# Changing a minibinder against an InsO family transposase

The target is a transposase InsO family protein from Actinomycetes, possibly a single domain of it.

Target sequence: MRGRGFPEDDVGRRADTRPDLVLRDFRPDPSAVDIRWCGDITYIPTDEGWLYLATVIDIASRRVVGRATADHLRTELVADALRAACHQRRPAGSVIFHSDRGCQYTSLELALLADQLGVRLSAGRTGQCWDNALAESFFAALNNELIGIQPWPSRSAAHTAIFEWIESWYNLDRLHSSLDDRSPADYEAALAA

Starting binder: MKVEVTLKHDGKEEKATIEEEELPFRPVELDTDDNFVVLGIFKKKDYAIVVVDVYDKKSDEVKTYKLKVPLEDLGKIVVDVDKLQ

All structures and outcomes here are computed, with effects judged by comparing predicted interfaces rather than by measurement.

## F36L

Is the F36L variant worse at binding the target than the running best, the starting design?

Prediction: No, it is about equivalent. The binder's Phe36, in a strand, rests against target Leu73, while leucine meets target Cys103 instead. One hydrophobic contact seems to compensate for the other. The starting design stays.

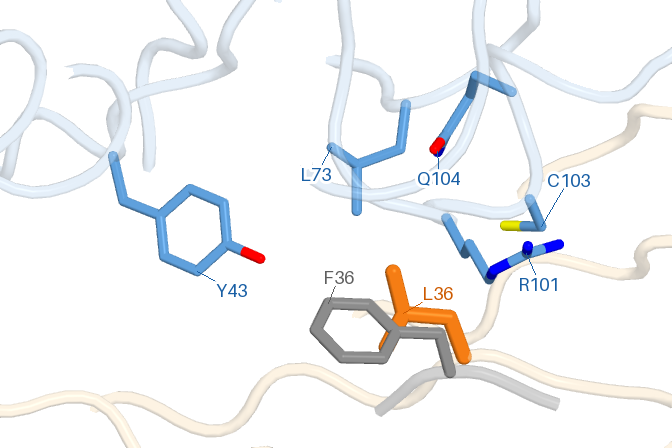
F36L near target Leu73 and Cys103, with the old side chain gray, the new one orange and target residues blue. The close-ups each come from a single predicted structure, whose polar contacts are dashed; the text follows the consensus of the predictions, so the two can differ.

## Y55L and D60W

What effect do Y55L and D60W together have on affinity?

Prediction: Affinity decreases sharply. The binder's Tyr55 lies against target Leu73, Arg74, Cys103 and Gln104. Its Asp60, on the next strand, touches target Arg74 and hydrogen-bonds to Thr75, including the backbone. The variant has no reliable placement on the target, and this pair alone cannot show which change is responsible. Neither is kept.

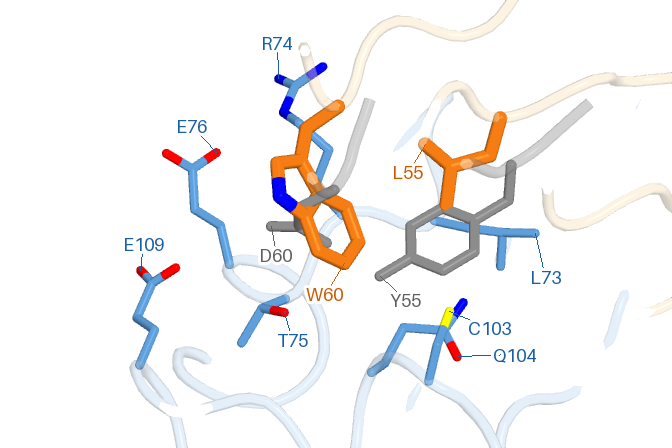
Y55L and D60W beside target Leu73, Arg74, Thr75, Cys103 and Gln104.

## D60W

How would you characterise the binding outcome of D60W alone?

Prediction: Impaired binding, again with an uncertain pose, so Asp60 stays. Tryptophan removes a negative charge near target Glu109, but cannot reproduce aspartate's hydrogen bonding to target Thr75. The drop is smaller than for the pair, suggesting that Y55L adds harm of its own.

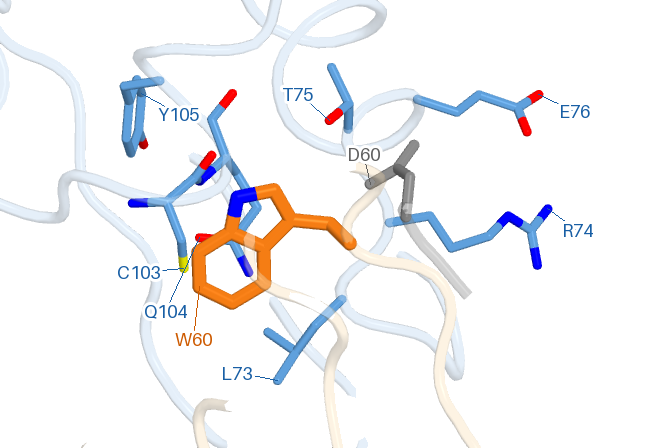
D60W laid onto the earlier design's pose, near target Arg74, Thr75 and Glu76.

## D60S

Is the D60S variant worse at binding than the running best?

Prediction: Yes, it is worse, and is set aside. Its position on the target is unresolved. Since small, polar serine also falls short, bulk alone is an unlikely explanation. The carboxylate's reach and charge probably suit target Thr75 and Arg74.

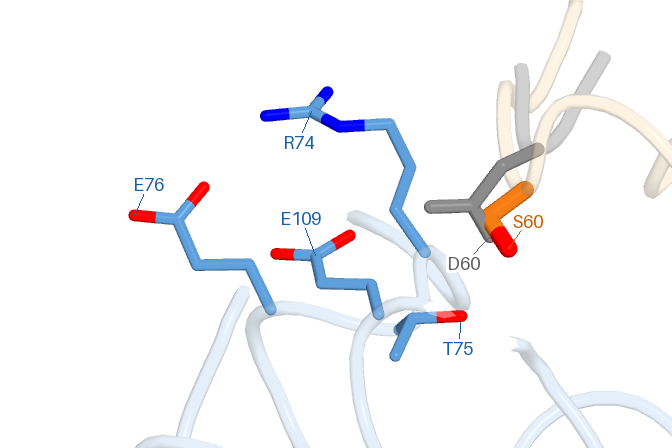
D60S laid onto the earlier design's pose, near target Arg74, Thr75 and Glu109.

## F25R

How does F25R affect affinity for the target?

Prediction: There is no discernible effect. The binder's Phe25, in a loop, sits against target Pro45, Ile147 and Gly148, whereas arginine only grazes Pro45 and Gly148. The ring's contacts appear dispensable. The running best is unchanged.

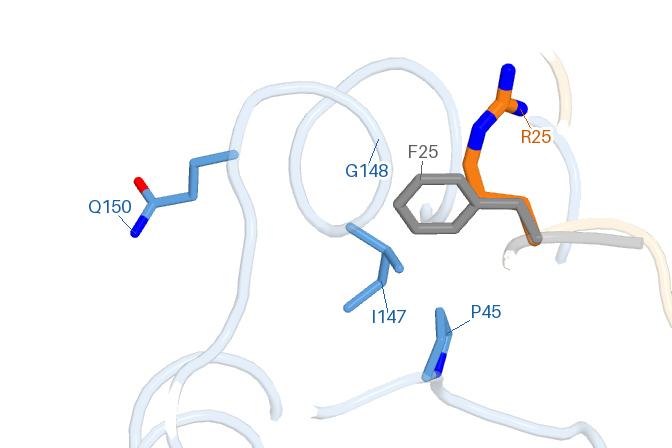
F25R beside target Pro45, Ile147 and Gly148.

## P27W

What is the binding outcome of P27W?

Prediction: Impaired binding, so the change is dropped. The binder's loop residue Pro27 nestles against the rings of target Tyr43 and Trp50. With tryptophan, no dependable arrangement emerges, plausibly because the space is too tight for it.

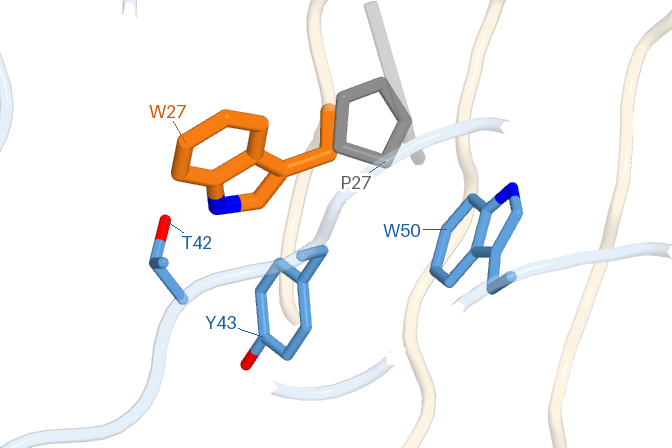
P27W next to target Tyr43 and Trp50.

## F36L and V51E

Is the variant with F36L and V51E worse at binding than the running best?

Prediction: No, it is far better, and becomes the running best. Leu36 again trades target Leu73 for Cys103. The binder's strand residue Val51 brushes target Trp50, and glutamate extends that light contact to Glu48 and Gly49. The binder's Lys44 loses its salt bridge to target Asp47, and its Lys66 nears the like-charged target Arg155.

These contacts do not explain the gain. F36L alone is neutral, which points to V51E, either by itself or in combination with Leu36.

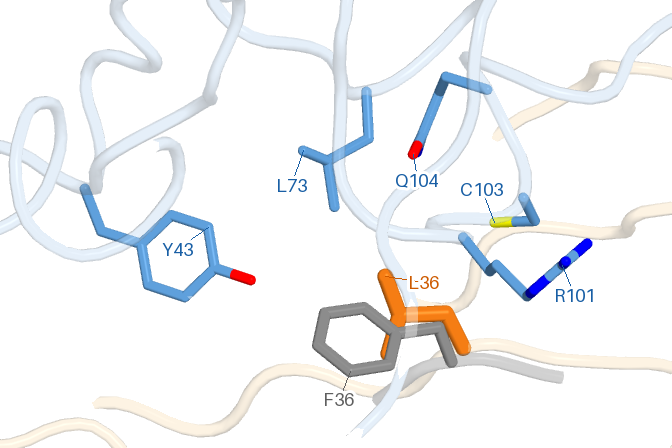
F36L, one of this variant's changes, near target Leu73 and Cys103.

## P27A

What does P27A do to affinity?

Prediction: It has no discernible effect, and is not adopted. Alanine keeps proline's contacts with target Tyr43 and Trp50. Elsewhere, the binder's Glu29 gains a salt bridge to target Arg101, and its Glu51 settles against target Trp50. Taken with P27W, this suggests that compactness matters more here than proline's ring.

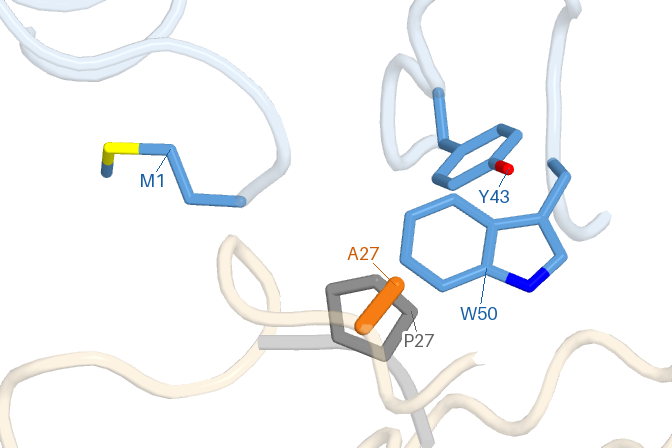
P27A next to target Tyr43 and Trp50.

## E29D and D60G

How does binding fare with E29D and D60G?

Prediction: Binding is severely impaired, the pose is uncertain, and neither change is kept. The binder's strand residue Glu29 touches and hydrogen-bonds to target Tyr43, which the shorter aspartate may not reach. Glycine at 60 removes the side chain that bonds to target Thr75. The earlier changes at 60 make D60G suspect, but the share due to E29D is unknown.

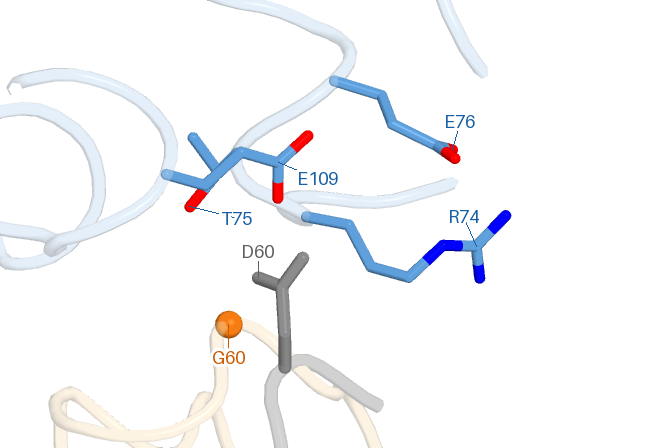
D60G, one of this variant's changes, near target Arg74, Thr75 and Glu109.

## F25G

Is the F25G variant worse at binding than the running best?

Prediction: No, it is better, and is carried forward. Glycine gives up the ring's contacts with target Pro45, Ile147 and Gly148 and only skims Trp50. As with F25R, those contacts seem unnecessary. Glycine's backbone freedom may let the loop settle more comfortably, though the contacts alone do not account for the gain.

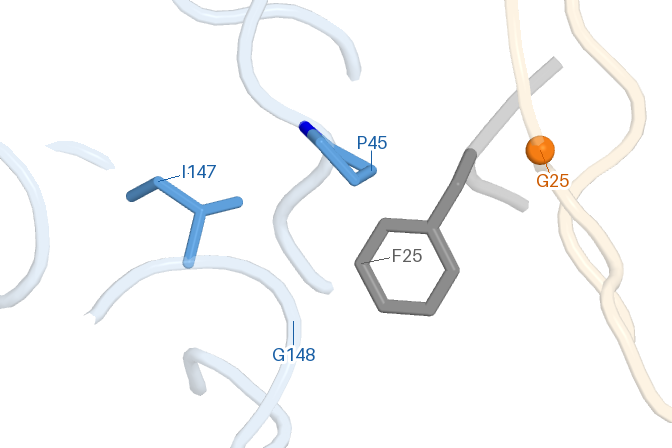
F25G beside target Pro45, Ile147 and Gly148.

## R26T

What effect does R26T have on affinity?

Prediction: No discernible effect. The binder's loop residue Arg26 leans on target Phe139, while the shorter threonine makes no lasting contact. That interaction probably contributes little. The running best keeps Arg26.

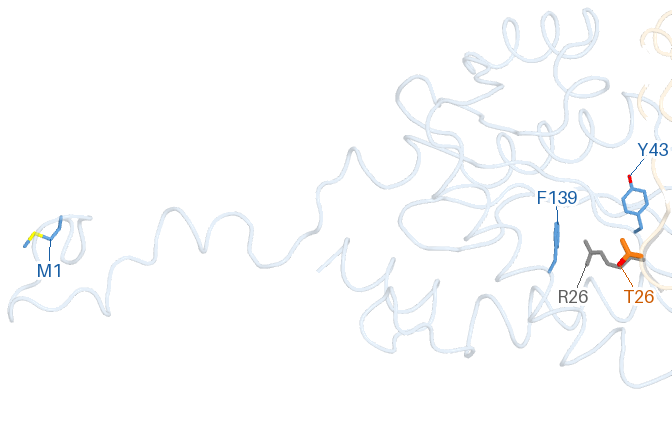
R26T near target Tyr43 and Phe139.

## F42Y

How would you characterise the binding outcome of F42Y?

Prediction: Greatly impaired binding, so Phe42 stays. This binder strand residue fits against target Pro45, Thr46, Gly49 and Trp50. Tyrosine adds only a hydroxyl, yet the complex can no longer be modelled reliably. The site may lack room for that group, or a partner to hydrogen-bond with it.

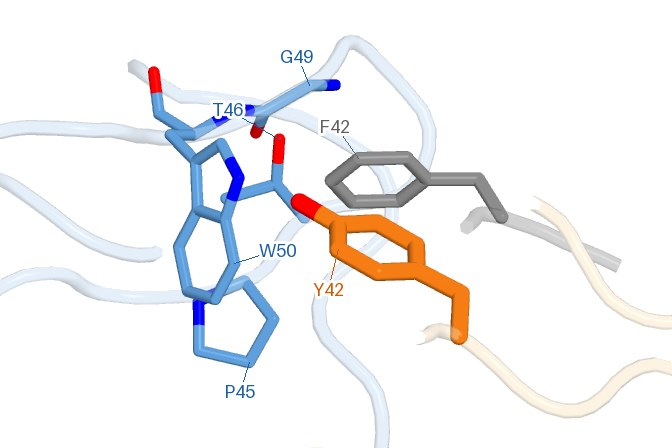
F42Y beside target Pro45, Thr46, Gly49 and Trp50.

## K44D

Is the K44D variant worse at binding than the running best?

Prediction: Yes, it is worse, and is discarded. The binder's loop residue Lys44 hydrogen-bonds to the backbone of target Asp47, whereas aspartate holds no stable contact. Losing the bond and bringing a negative charge toward an acidic loop probably both count against it.

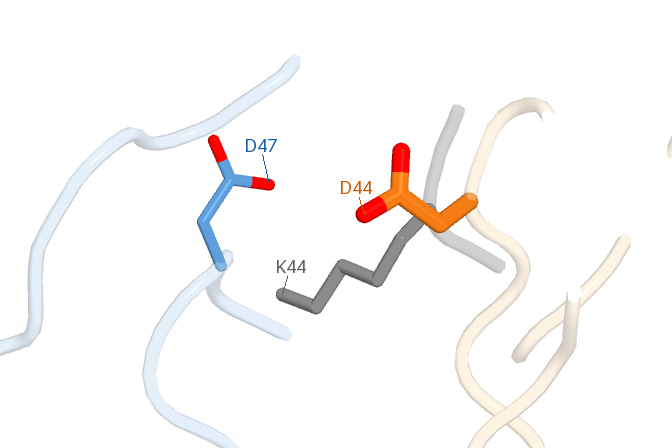
K44D near target Asp47.

## V62A

How does V62A affect affinity?

Prediction: Affinity increases, and the variant becomes the running best. The binder's strand residue Val62 only lightly meets target His72, Leu73 and Arg74, while alanine sits firmly against Arg74. The binder's Glu51 also gains a hydrogen bond to the backbone of target Trp50, and its Asp53 gains contact with target Tyr52. The smaller side chain may let the sheet approach more closely.

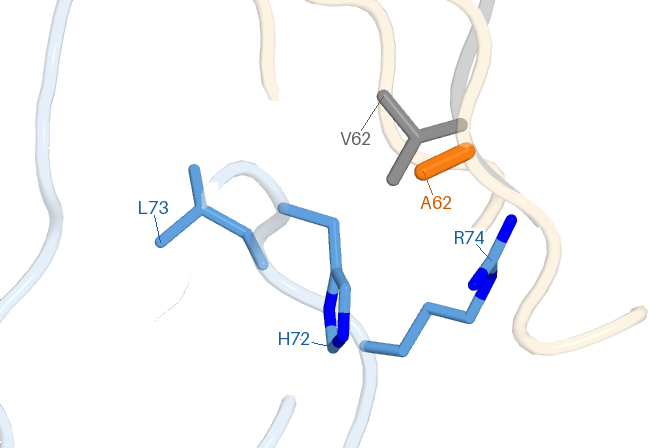
V62A beside target His72, Leu73 and Arg74.

## V38A

What is the binding outcome of V38A?

Prediction: Impaired binding, so Val38 stays. This binder strand residue presses against target Tyr43 and Trp50. Alanine loses both contacts and merely grazes target Tyr52. Here the same truncation as V62A seems to remove useful hydrophobic filling.

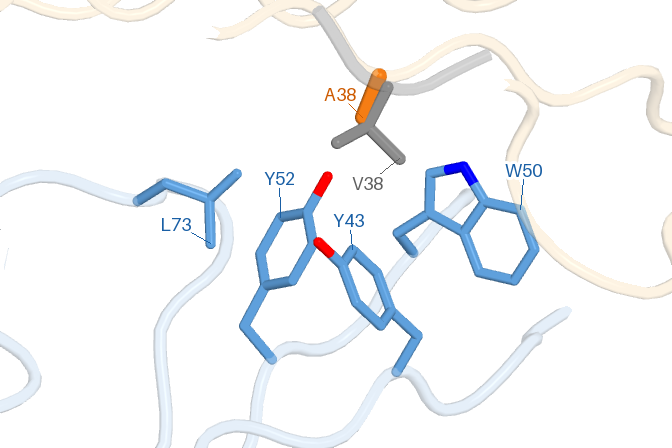
V38A among target Tyr43, Trp50 and Tyr52.

## L39Q

Is the L39Q variant worse at binding than the running best?

Prediction: Yes, it is far worse, with no trustworthy pose, and is not kept. The binder's Leu39 has only a glancing contact with target Trp50, too little to explain this. Side chains alternate along a strand, so it may face away from its neighbor Val38 and into the binder's core, where polar glutamine could unsettle the fold.

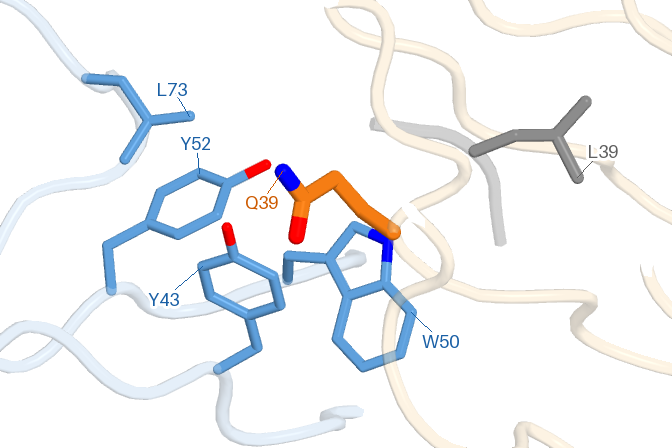
L39Q laid onto the earlier design's pose, near target Tyr43, Trp50 and Tyr52.

## K57F

What does K57F do to affinity?

Prediction: Affinity decreases, so Lys57 stays. Both lysine and phenylalanine in this binder loop touch target Cys103. However, the binder's Tyr55 loses its contact with that cysteine, and its Pro24 loses contact with target Trp50. The rigid ring may nudge the binder out of position.

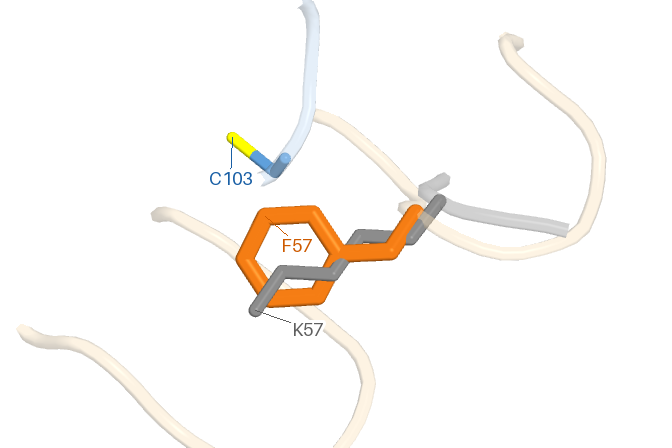
K57F next to target Cys103.

## P24I and G40F

How does binding fare with P24I and G40F?

Prediction: Binding is strongly impaired, the placement is unclear, and neither change is kept. The binder's loop residue Pro24 rests on target Pro45 and Trp50, and its strand residue Gly40 just reaches that tryptophan. Isoleucine could reshape the loop, and phenylalanine could crowd the target's indole ring, but their effects cannot be separated.

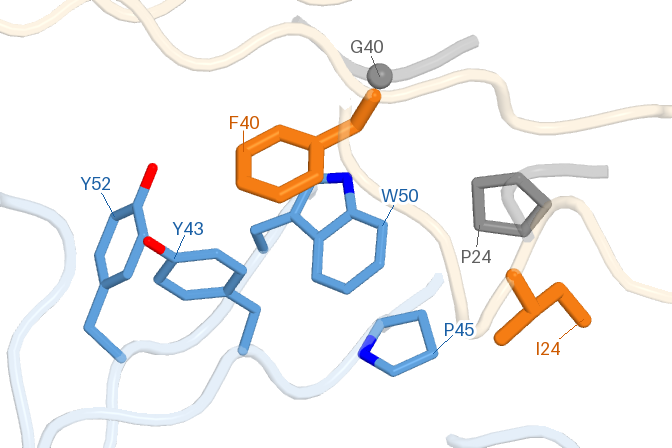
P24I and G40F near target Tyr43, Pro45, Trp50 and Tyr52.

## The resulting design

The best design overall carries F25G, F36L, V51E and V62A. It is predicted to bind far better than the start, with a confidently modelled interface.

Final binder: MKVEVTLKHDGKEEKATIEEEELPGRPVELDTDDNLVVLGIFKKKDYAIVEVDVYDKKSDEAKTYKLKVPLEDLGKIVVDVDKLQ

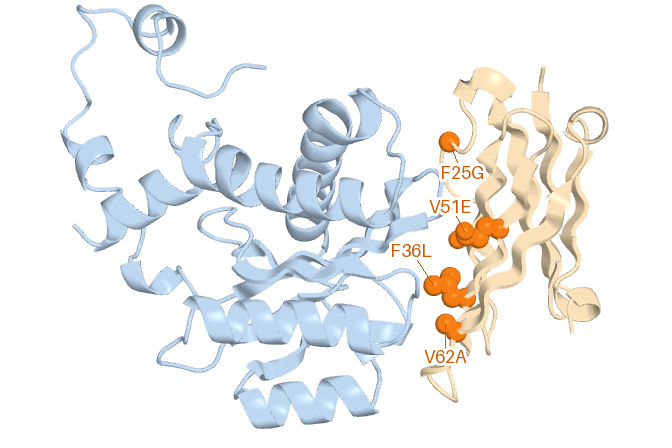
The whole final complex, with the target pale blue, the binder pale orange and side chains that differ from the start as orange spheres.

## What this target wants

Around target Tyr43, Pro45 and Trp50, the predictions favor closely fitted nonpolar side chains: proline or alanine at binder position 27, valine at 38 and phenylalanine at 42. The binder's Pro24 and Gly40 also lie here, though they were changed only together.

Around target Leu73, Arg74, Thr75 and Cys103, the predictions favor the binder's aromatic Tyr55, hydrogen-bonding Asp60, flexible Lys57 and small Ala62. Further modelled hydrogen bonds join binder Glu29 to target Tyr43, Asp53 to target Tyr52, and Lys44, Lys66 and Glu51 to the backbones of target Asp47, Glu48 and Trp50, respectively.

Contacts with target Phe139 and Ile147 appear optional, and glycine is favored at binder position 25. The predictions argue against replacing the binder's Asp60, or placing a bulky ring at 27 or 57, alanine at 38, polar glutamine at 39, an added hydroxyl at 42 or a negative charge at 44.